# Designing a minibinder against TsaE

Target, the tRNA threonylcarbamoyladenosine biosynthesis protein TsaE: MVKETFNAKETFEAGYEMGKKALPGQIYCLNGDLGVGKTVFTQGFAKGLGIEEPVNSPTFTIIQEYHEGRLPLYHFDVYRIGDVEEMDELGYEEYFYSDGVCLIEWSTLIQEIIPDNAIEIVIEKNLEKGFDYRKITIGQEAV

Starting binder, 65 residues: GPREEAARTRRAADMLVRRMAPEVEPMPGGPEILATVRRSLYAQRSPREVVRVASRLQRAIEALR

This is the structural model for those sequences.
């Protein structure tokens, strides 16, 4: 599925619609360059799950849990992981194979433990279509 | 088993304390805050509990800034 957005509000709304549709046990891999809008999308996604508290990337704590919404949200930022063994020490399997929803930033750094059924979300710029333009590509199994 | 789970729990706590310490220590009252972080994380009985407590502590610490 492909969505096109032309400002931050629309990118937030794309995330919101995904969060409203998220199903128990789903794993989402959120990929895109620095500054592409991953944070705005993530905030929309969390709001779609019914999470009202602030959502920020857990760059230093790696995993942040949110239980306020209709499903647990397990938000991962693995940018600072030194090796995959650190994921084992945090007990990642209890999250990936749970009934909650995982949202993983920088998932390519831990690709060897990402399940094949994970849903990839790619956010891209296209300057030919404007500075605020984003193309959001979502794997078909997202819905 | 229980011994492996305890060892994983301790390593998870060690890892998260190590990552939080440089962010916390320079803050006003940082050493006392870090002592609280250490005590809280080392009291947990599973890696998941460690992660949950660290997540809540990090948000509380960010609210102080």
């Amino acid at each position: 599925m492909v969505k096109e957005t032309f400002n931050a509000k629309e990118t937030f709304e794309a995330g919101y619609e995904m969060g409203k549709k998220a199903l128990p046990g789903q794993i989402y891999c959120l990929n895109g360059d620095l500054g592409v809008g991953k944070t705005v999308f993530t905030q929309g996604f969390a709001k779609g799950l019914g999470i009202e508290e602030p959502v920020n990337s857990p760059t230093f704590t790696i995993i942040q849990e949110y239980h306020e919404g209709r499903l647990p949200l397990y938000h991962f930022d693995v940018y600072r992981i030194g090796d995959v063994e650190e994921m084992d020490e945090l007990g990642y399997e209890e999250y990936f194979y749970s009934d909650g929803v995982c949202l993983i930033e920088w998932s390519t750094l831990i690709q060897e433990i990402i399940p094949d059924n994970a849903i990839e979300i790619v956010i891209e710029k296209n300057l030919e279509k404007g500075f605020d333009y984003r193309k959001i590509t979502i794997g078909q199994e997202a819905v | 088993g229980p011994r492996e789970e305890a060892a994983r729990t301790r390593r998870a706590a060690d890892m998260l304390v190590r990552r939080m310490a440089p962010e916390v220590e320079p803050m006003p009252g940082g050493p006392e805050i870090l002592a609280t972080v250490r005590r809280s994380l080392y009291a947990q009985r599973s890696p998941r509990e460690v992660v949950r407590v660290a997540s809540r502590l990090q948000r509380a610490i960010e609210a102080l800034r």

The binder presents helices 1 and 3 to the target. The site combines an acidic helical stretch (Glu86 to Tyr95), a strand (Ile63 to Tyr66) and a loop carrying Phe60, Thr61 and Ile62.

Nothing here is measured: every structure and outcome is computed. Each step mutates the reference, the best design so far, and is compared with it.

## 1. Gln58His

Gln58, on binder helix 3, rests against target Thr61. What does histidine do here?

Prediction: The variant is predicted to bind far worse, with no reliable placement on the target. A rigid ring may fit poorly where flexible glutamine lies along the loop.

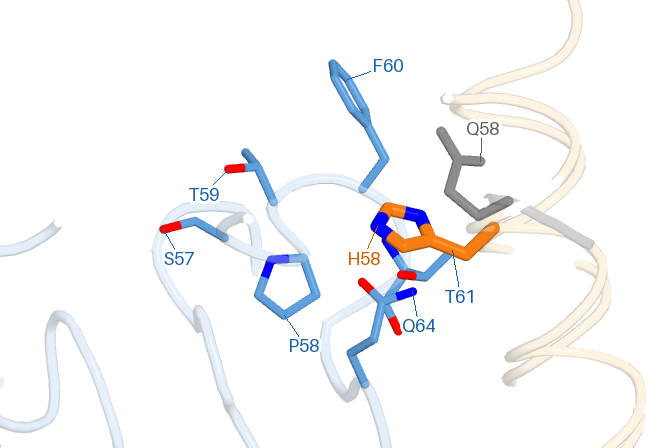
Gln58His overlaid on the earlier pose near target Phe60, Thr61 and Gln64, with the old side chain gray, the new one orange and target residues blue. Throughout, dashed lines are the polar contacts of just the one model drawn; only those that persist from model to model count as bonds in the text.

## 2. Met15Leu

Met15, on binder helix 1, lies against target Glu86, Glu89 and Leu90. Can leucine take its place?

Prediction: This design is predicted to bind worse, and its pose is uncertain. Leucine is also hydrophobic, but its shorter, branched shape may follow this surface less well.

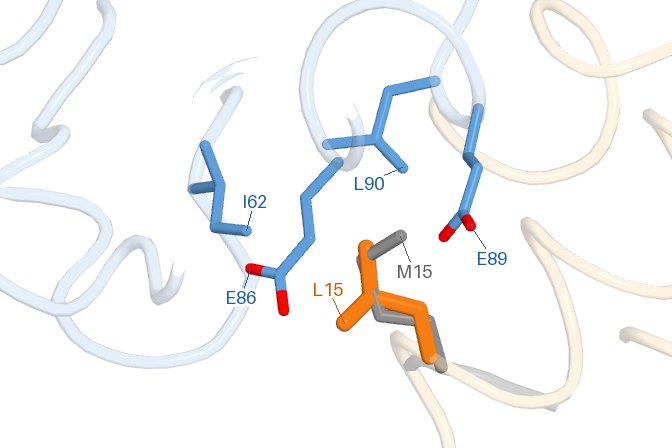
Met15Leu beside target Ile62, Glu86, Glu89 and Leu90.

## 3. Pro47Arg

Pro47, early in binder helix 3, touches target Leu90. How does arginine compare?

Prediction: It is predicted to bind better, and Pro47Arg enters the reference. Arg47 contacts Leu90 and Gly91, hydrogen-bonds to the Asp88 backbone and forms a salt bridge with Glu94, although binder Val51 leaves Leu90. A long, positive side chain probably suits this acidic stretch.

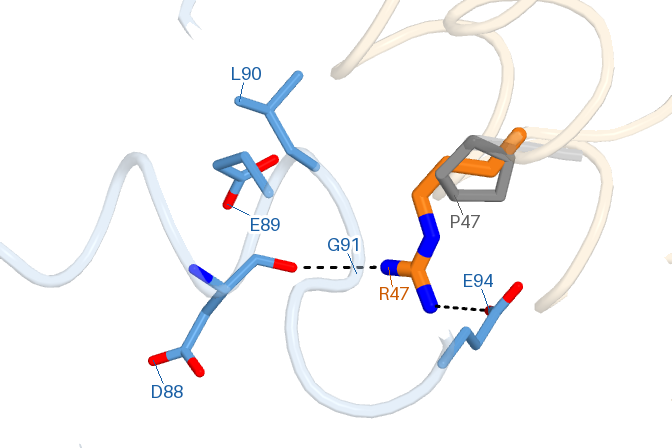
Pro47Arg with target Asp88, Leu90, Gly91 and Glu94.

## 4. Met15Lys

Binder Met15 now contacts target Glu86 and Leu90. What if it becomes lysine?

Prediction: The mutant is predicted to bind worse. Lys15 forms salt bridges with Glu86 and Glu89, but both it and binder Arg47 lose Leu90. The new charge pairs apparently cannot repay the lost nonpolar packing.

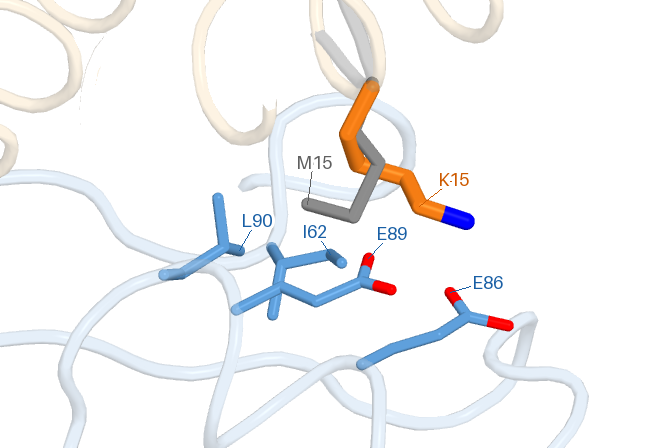
Met15Lys beside target Glu86, Glu89 and Leu90.

## 5. Arg48Tyr

Arg48, on binder helix 3, pairs with target Glu65, hydrogen-bonds to Tyr74 and leans on Tyr95. Does tyrosine serve?

Prediction: With tyrosine, the design is predicted to bind worse. The ring keeps only Tyr95, and binder Arg19 loses its hydrogen bond to the target's Arg80 backbone. Arginine's charge and reach likely matter here.

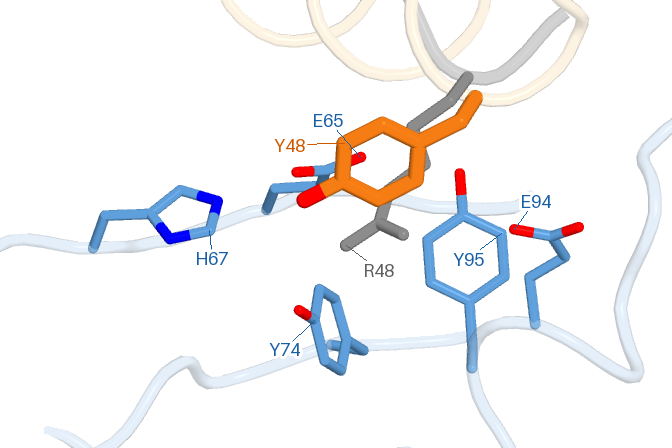
Arg48Tyr among target Glu65, Tyr74 and Tyr95.

## 6. Val51Ala

Val51, on binder helix 3, sits against target Ile63. What follows from trimming it to alanine?

Prediction: The trimmed design is predicted to bind worse. Ala51 only grazes Ile63 and Tyr95, while binder Ser55 loses its hydrogen bond to the Glu65 backbone. A methyl group probably underfills this hydrophobic spot.

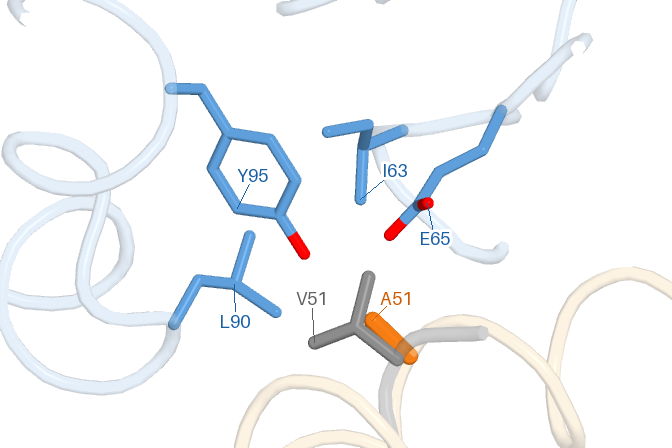
Ala51 replacing Val51 near target Ile63, Leu90 and Tyr95.

## 7. Met15His

How does histidine fare in place of binder Met15, against target Glu86 and Leu90?

Prediction: It is predicted to bind worse, although His15 keeps both contacts and hydrogen-bonds to Glu86 and Glu89. The contacts do not explain the drop; methionine's flexible, nonpolar chain may simply fit more closely.

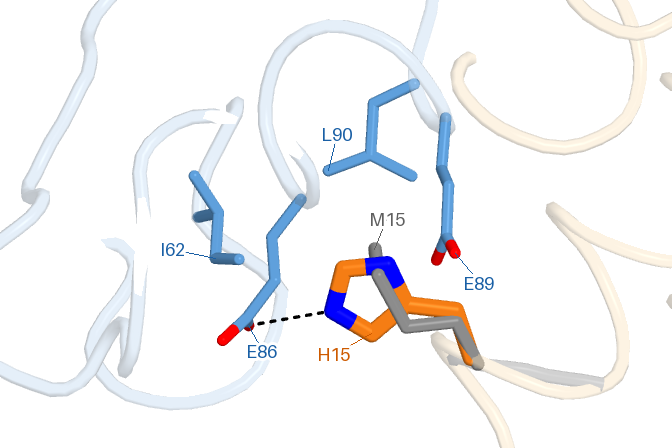
Met15His beside target Glu86, Glu89 and Leu90.

## 8. Glu23Ser

Glu23, on binder helix 1, touches target Phe60 and forms a salt bridge with Arg80. What does serine change?

Prediction: The variant is predicted to bind about as well, and the reference stays. Ser23 makes no lasting contact with the target, suggesting that glutamate's interactions add little.

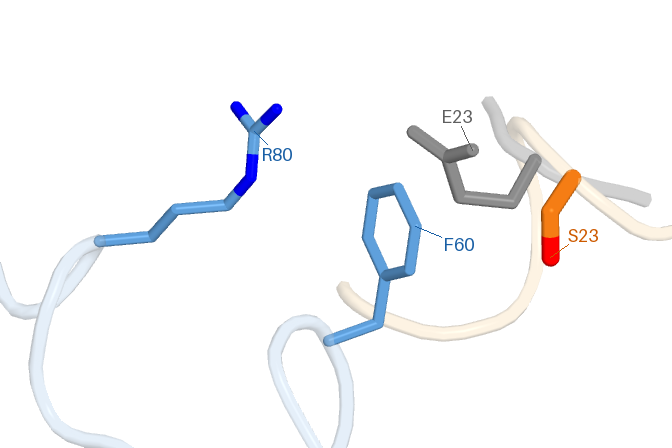
Glu23Ser near target Phe60 and Arg80.

## 9. Arg19Glu

Arg19, on binder helix 1, lies across target Phe60 and Ile62, hydrogen-bonds to the Arg80 backbone and pairs with Glu86. What does reversing its charge do?

Prediction: The reversed design is predicted to bind worse. Glu19 trades all of those contacts for a salt bridge with Arg80, while binder Arg18 takes over Glu86. Arginine's combination of packing and polar bonding seems hard to replace.

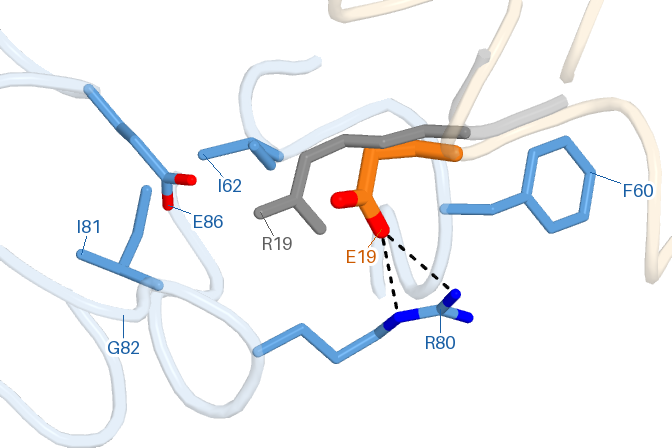
Arg19Glu with target Phe60, Ile62, Arg80 and Glu86.

## 10. Arg59Lys

Arg59, on binder helix 3, pairs with target Glu53, hydrogen-bonds to the Glu65 backbone and touches Tyr66. Does lysine behave differently?

Prediction: The lysine version is predicted to bind better and becomes the reference. Lys59 keeps these interactions and adds packing against Gln64. Elsewhere, binder Val51 gains Tyr95, while Arg47 leaves Leu90 and Gly91. The slimmer side chain may settle more easily along the strand.

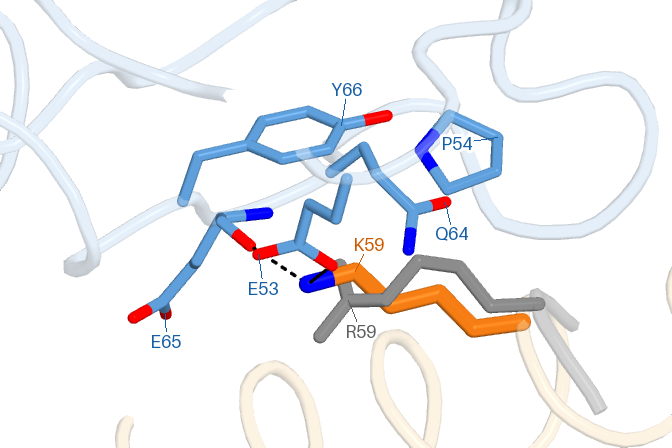
Arg59Lys with target Glu53, Gln64, Glu65 and Tyr66.

## 11. Arg52Gln

Arg52, on binder helix 3, rests on target Glu65 and forms a salt bridge with it. Is neutral glutamine enough?

Prediction: This mutant is predicted to bind far worse. Gln52 still touches Glu65, but the salt bridge disappears, as does the one from binder Arg48. Glu65 probably needs positive charge nearby.

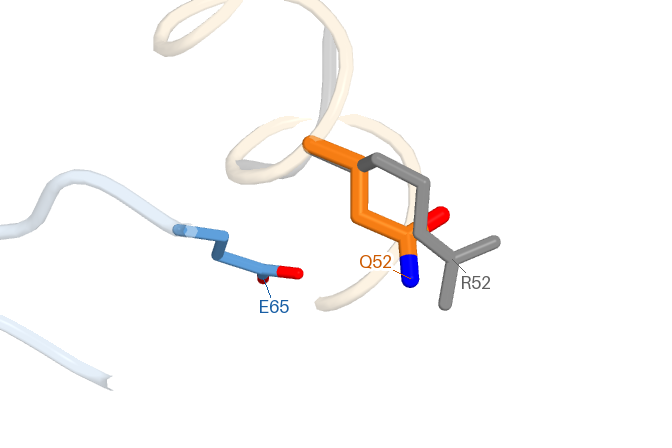
Arg52Gln facing target Glu65.

## 12. Glu62Phe

Glu62, late in binder helix 3, has no consistent target contact. What does phenylalanine bring?

Prediction: Predicted binding is essentially unchanged, so the mutation is not kept. Phe62 reaches target Asn56, but a ring against this polar loop residue seems to offer little.

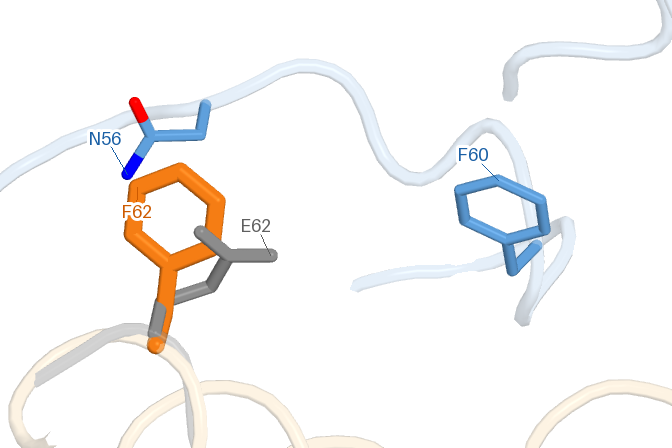
Glu62Phe near target Asn56 and Phe60.

## 13. Val51Phe

Binder Val51 now contacts target Ile63 and Tyr95. How does phenylalanine suit this spot?

Prediction: The design is predicted to bind far worse and finds no dependable pose. The ring is probably too bulky for the space between helix and target.

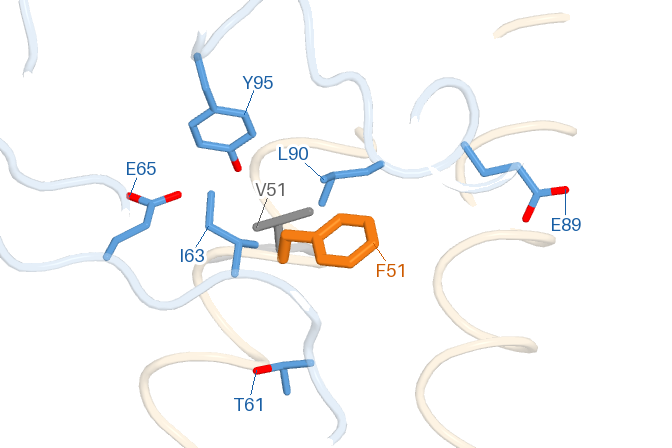
Val51Phe among target Ile63, Leu90 and Tyr95.

## 14. Glu62Asn

What happens when binder Glu62, still without a stable target contact, becomes asparagine?

Prediction: The variant is predicted to bind better, and Glu62Asn joins the reference. Asn62 only brushes target Asn56, so contacts leave the gain unexplained. Removing negative charge near an acidic target may help, but phenylalanine removes it too, so small size or polarity may also count.

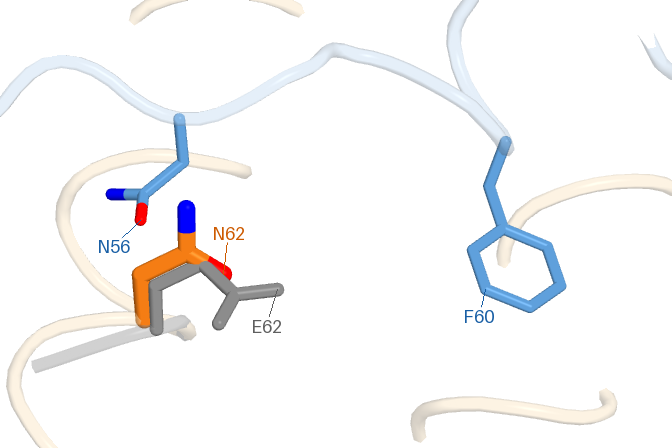
Glu62Asn near target Asn56 and Phe60.

## 15. Lys59Arg

Binder Lys59 pairs with target Glu53, bonds to the Glu65 backbone and lies along Gln64 and Tyr66. How does arginine do with Asn62 now present?

Prediction: Restoring arginine gives a design predicted to bind far worse. Arg59 keeps the polar bonds but loses the packing on Gln64 and Tyr66. As in step 10, lysine's shape appears to fit better, though the contacts may not account for so large a drop.

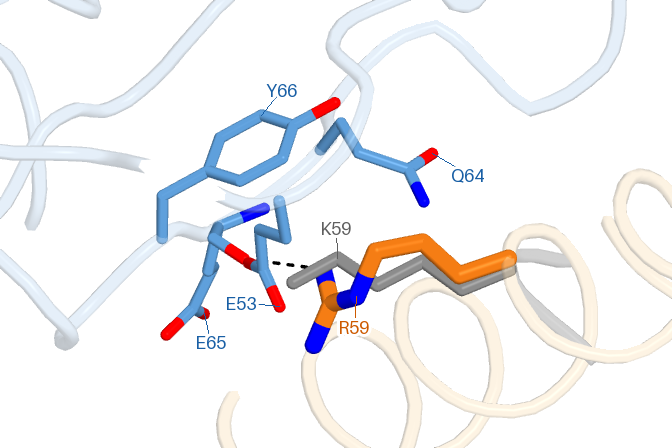
Lys59Arg with target Glu53, Gln64, Glu65 and Tyr66.

## 16. Val51Trp

What does tryptophan do in place of binder Val51, against target Ile63 and Tyr95?

Prediction: It is predicted to bind far worse. Trp51 contacts target Ile62, Ile63 and Leu90 but leaves Tyr95. Binder Met15 loses Glu89 and Leu90, and Leu16 also loses Leu90, suggesting that the large ring crowds out helix 1.

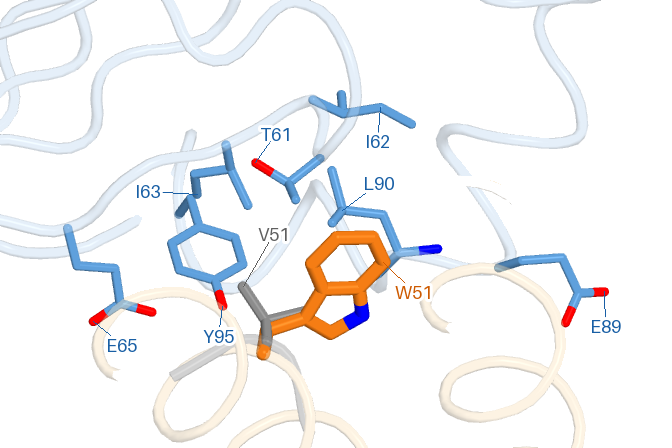
Val51Trp among target Ile62, Ile63, Leu90 and Tyr95.

## The resulting design

The best design comes from step 14 and carries Pro47Arg, Arg59Lys and Glu62Asn. It is predicted to bind far better than the start, with a confidently modelled interface.

Final binder: GPREEAARTRRAADMLVRRMAPEVEPMPGGPEILATVRRSLYAQRSRREVVRVASRLQKAINALR

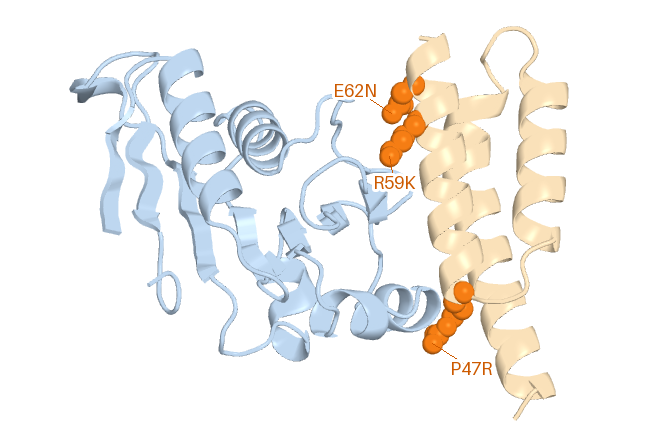
The final complex, target pale blue and binder pale orange, with side chains that differ from the start as orange spheres.

## What TsaE wants from a binder

The predictions favor close-fitting nonpolar side chains at binder positions 15 and 51: methionine against target Leu90, and valine against Ile63 and Tyr95. They also favor flexible glutamine at 58, beside Thr61. Binder Leu16 and Met20 touch Thr61 too, and Ser55 hydrogen-bonds to the strand, but these positions go untested.

Around this packing, the predictions favor long, positive side chains. Binder Arg19 spans Phe60, Ile62 and Glu86, Arg48 meets Tyr74 and Tyr95, and Arg52 faces Glu65. Arg47 retains its hydrogen bond to the Asp88 backbone in the final model, though not its Glu94 salt bridge. Position 59 prefers lysine to arginine, 62 does best with asparagine, and 23 tolerates serine.

The predictions argue against rings at 51 or 58, shrinking Val51, removing positive charge at 19, 48 or 52, and trading Met15 for leucine or a polar residue, even one that adds salt bridges or hydrogen bonds.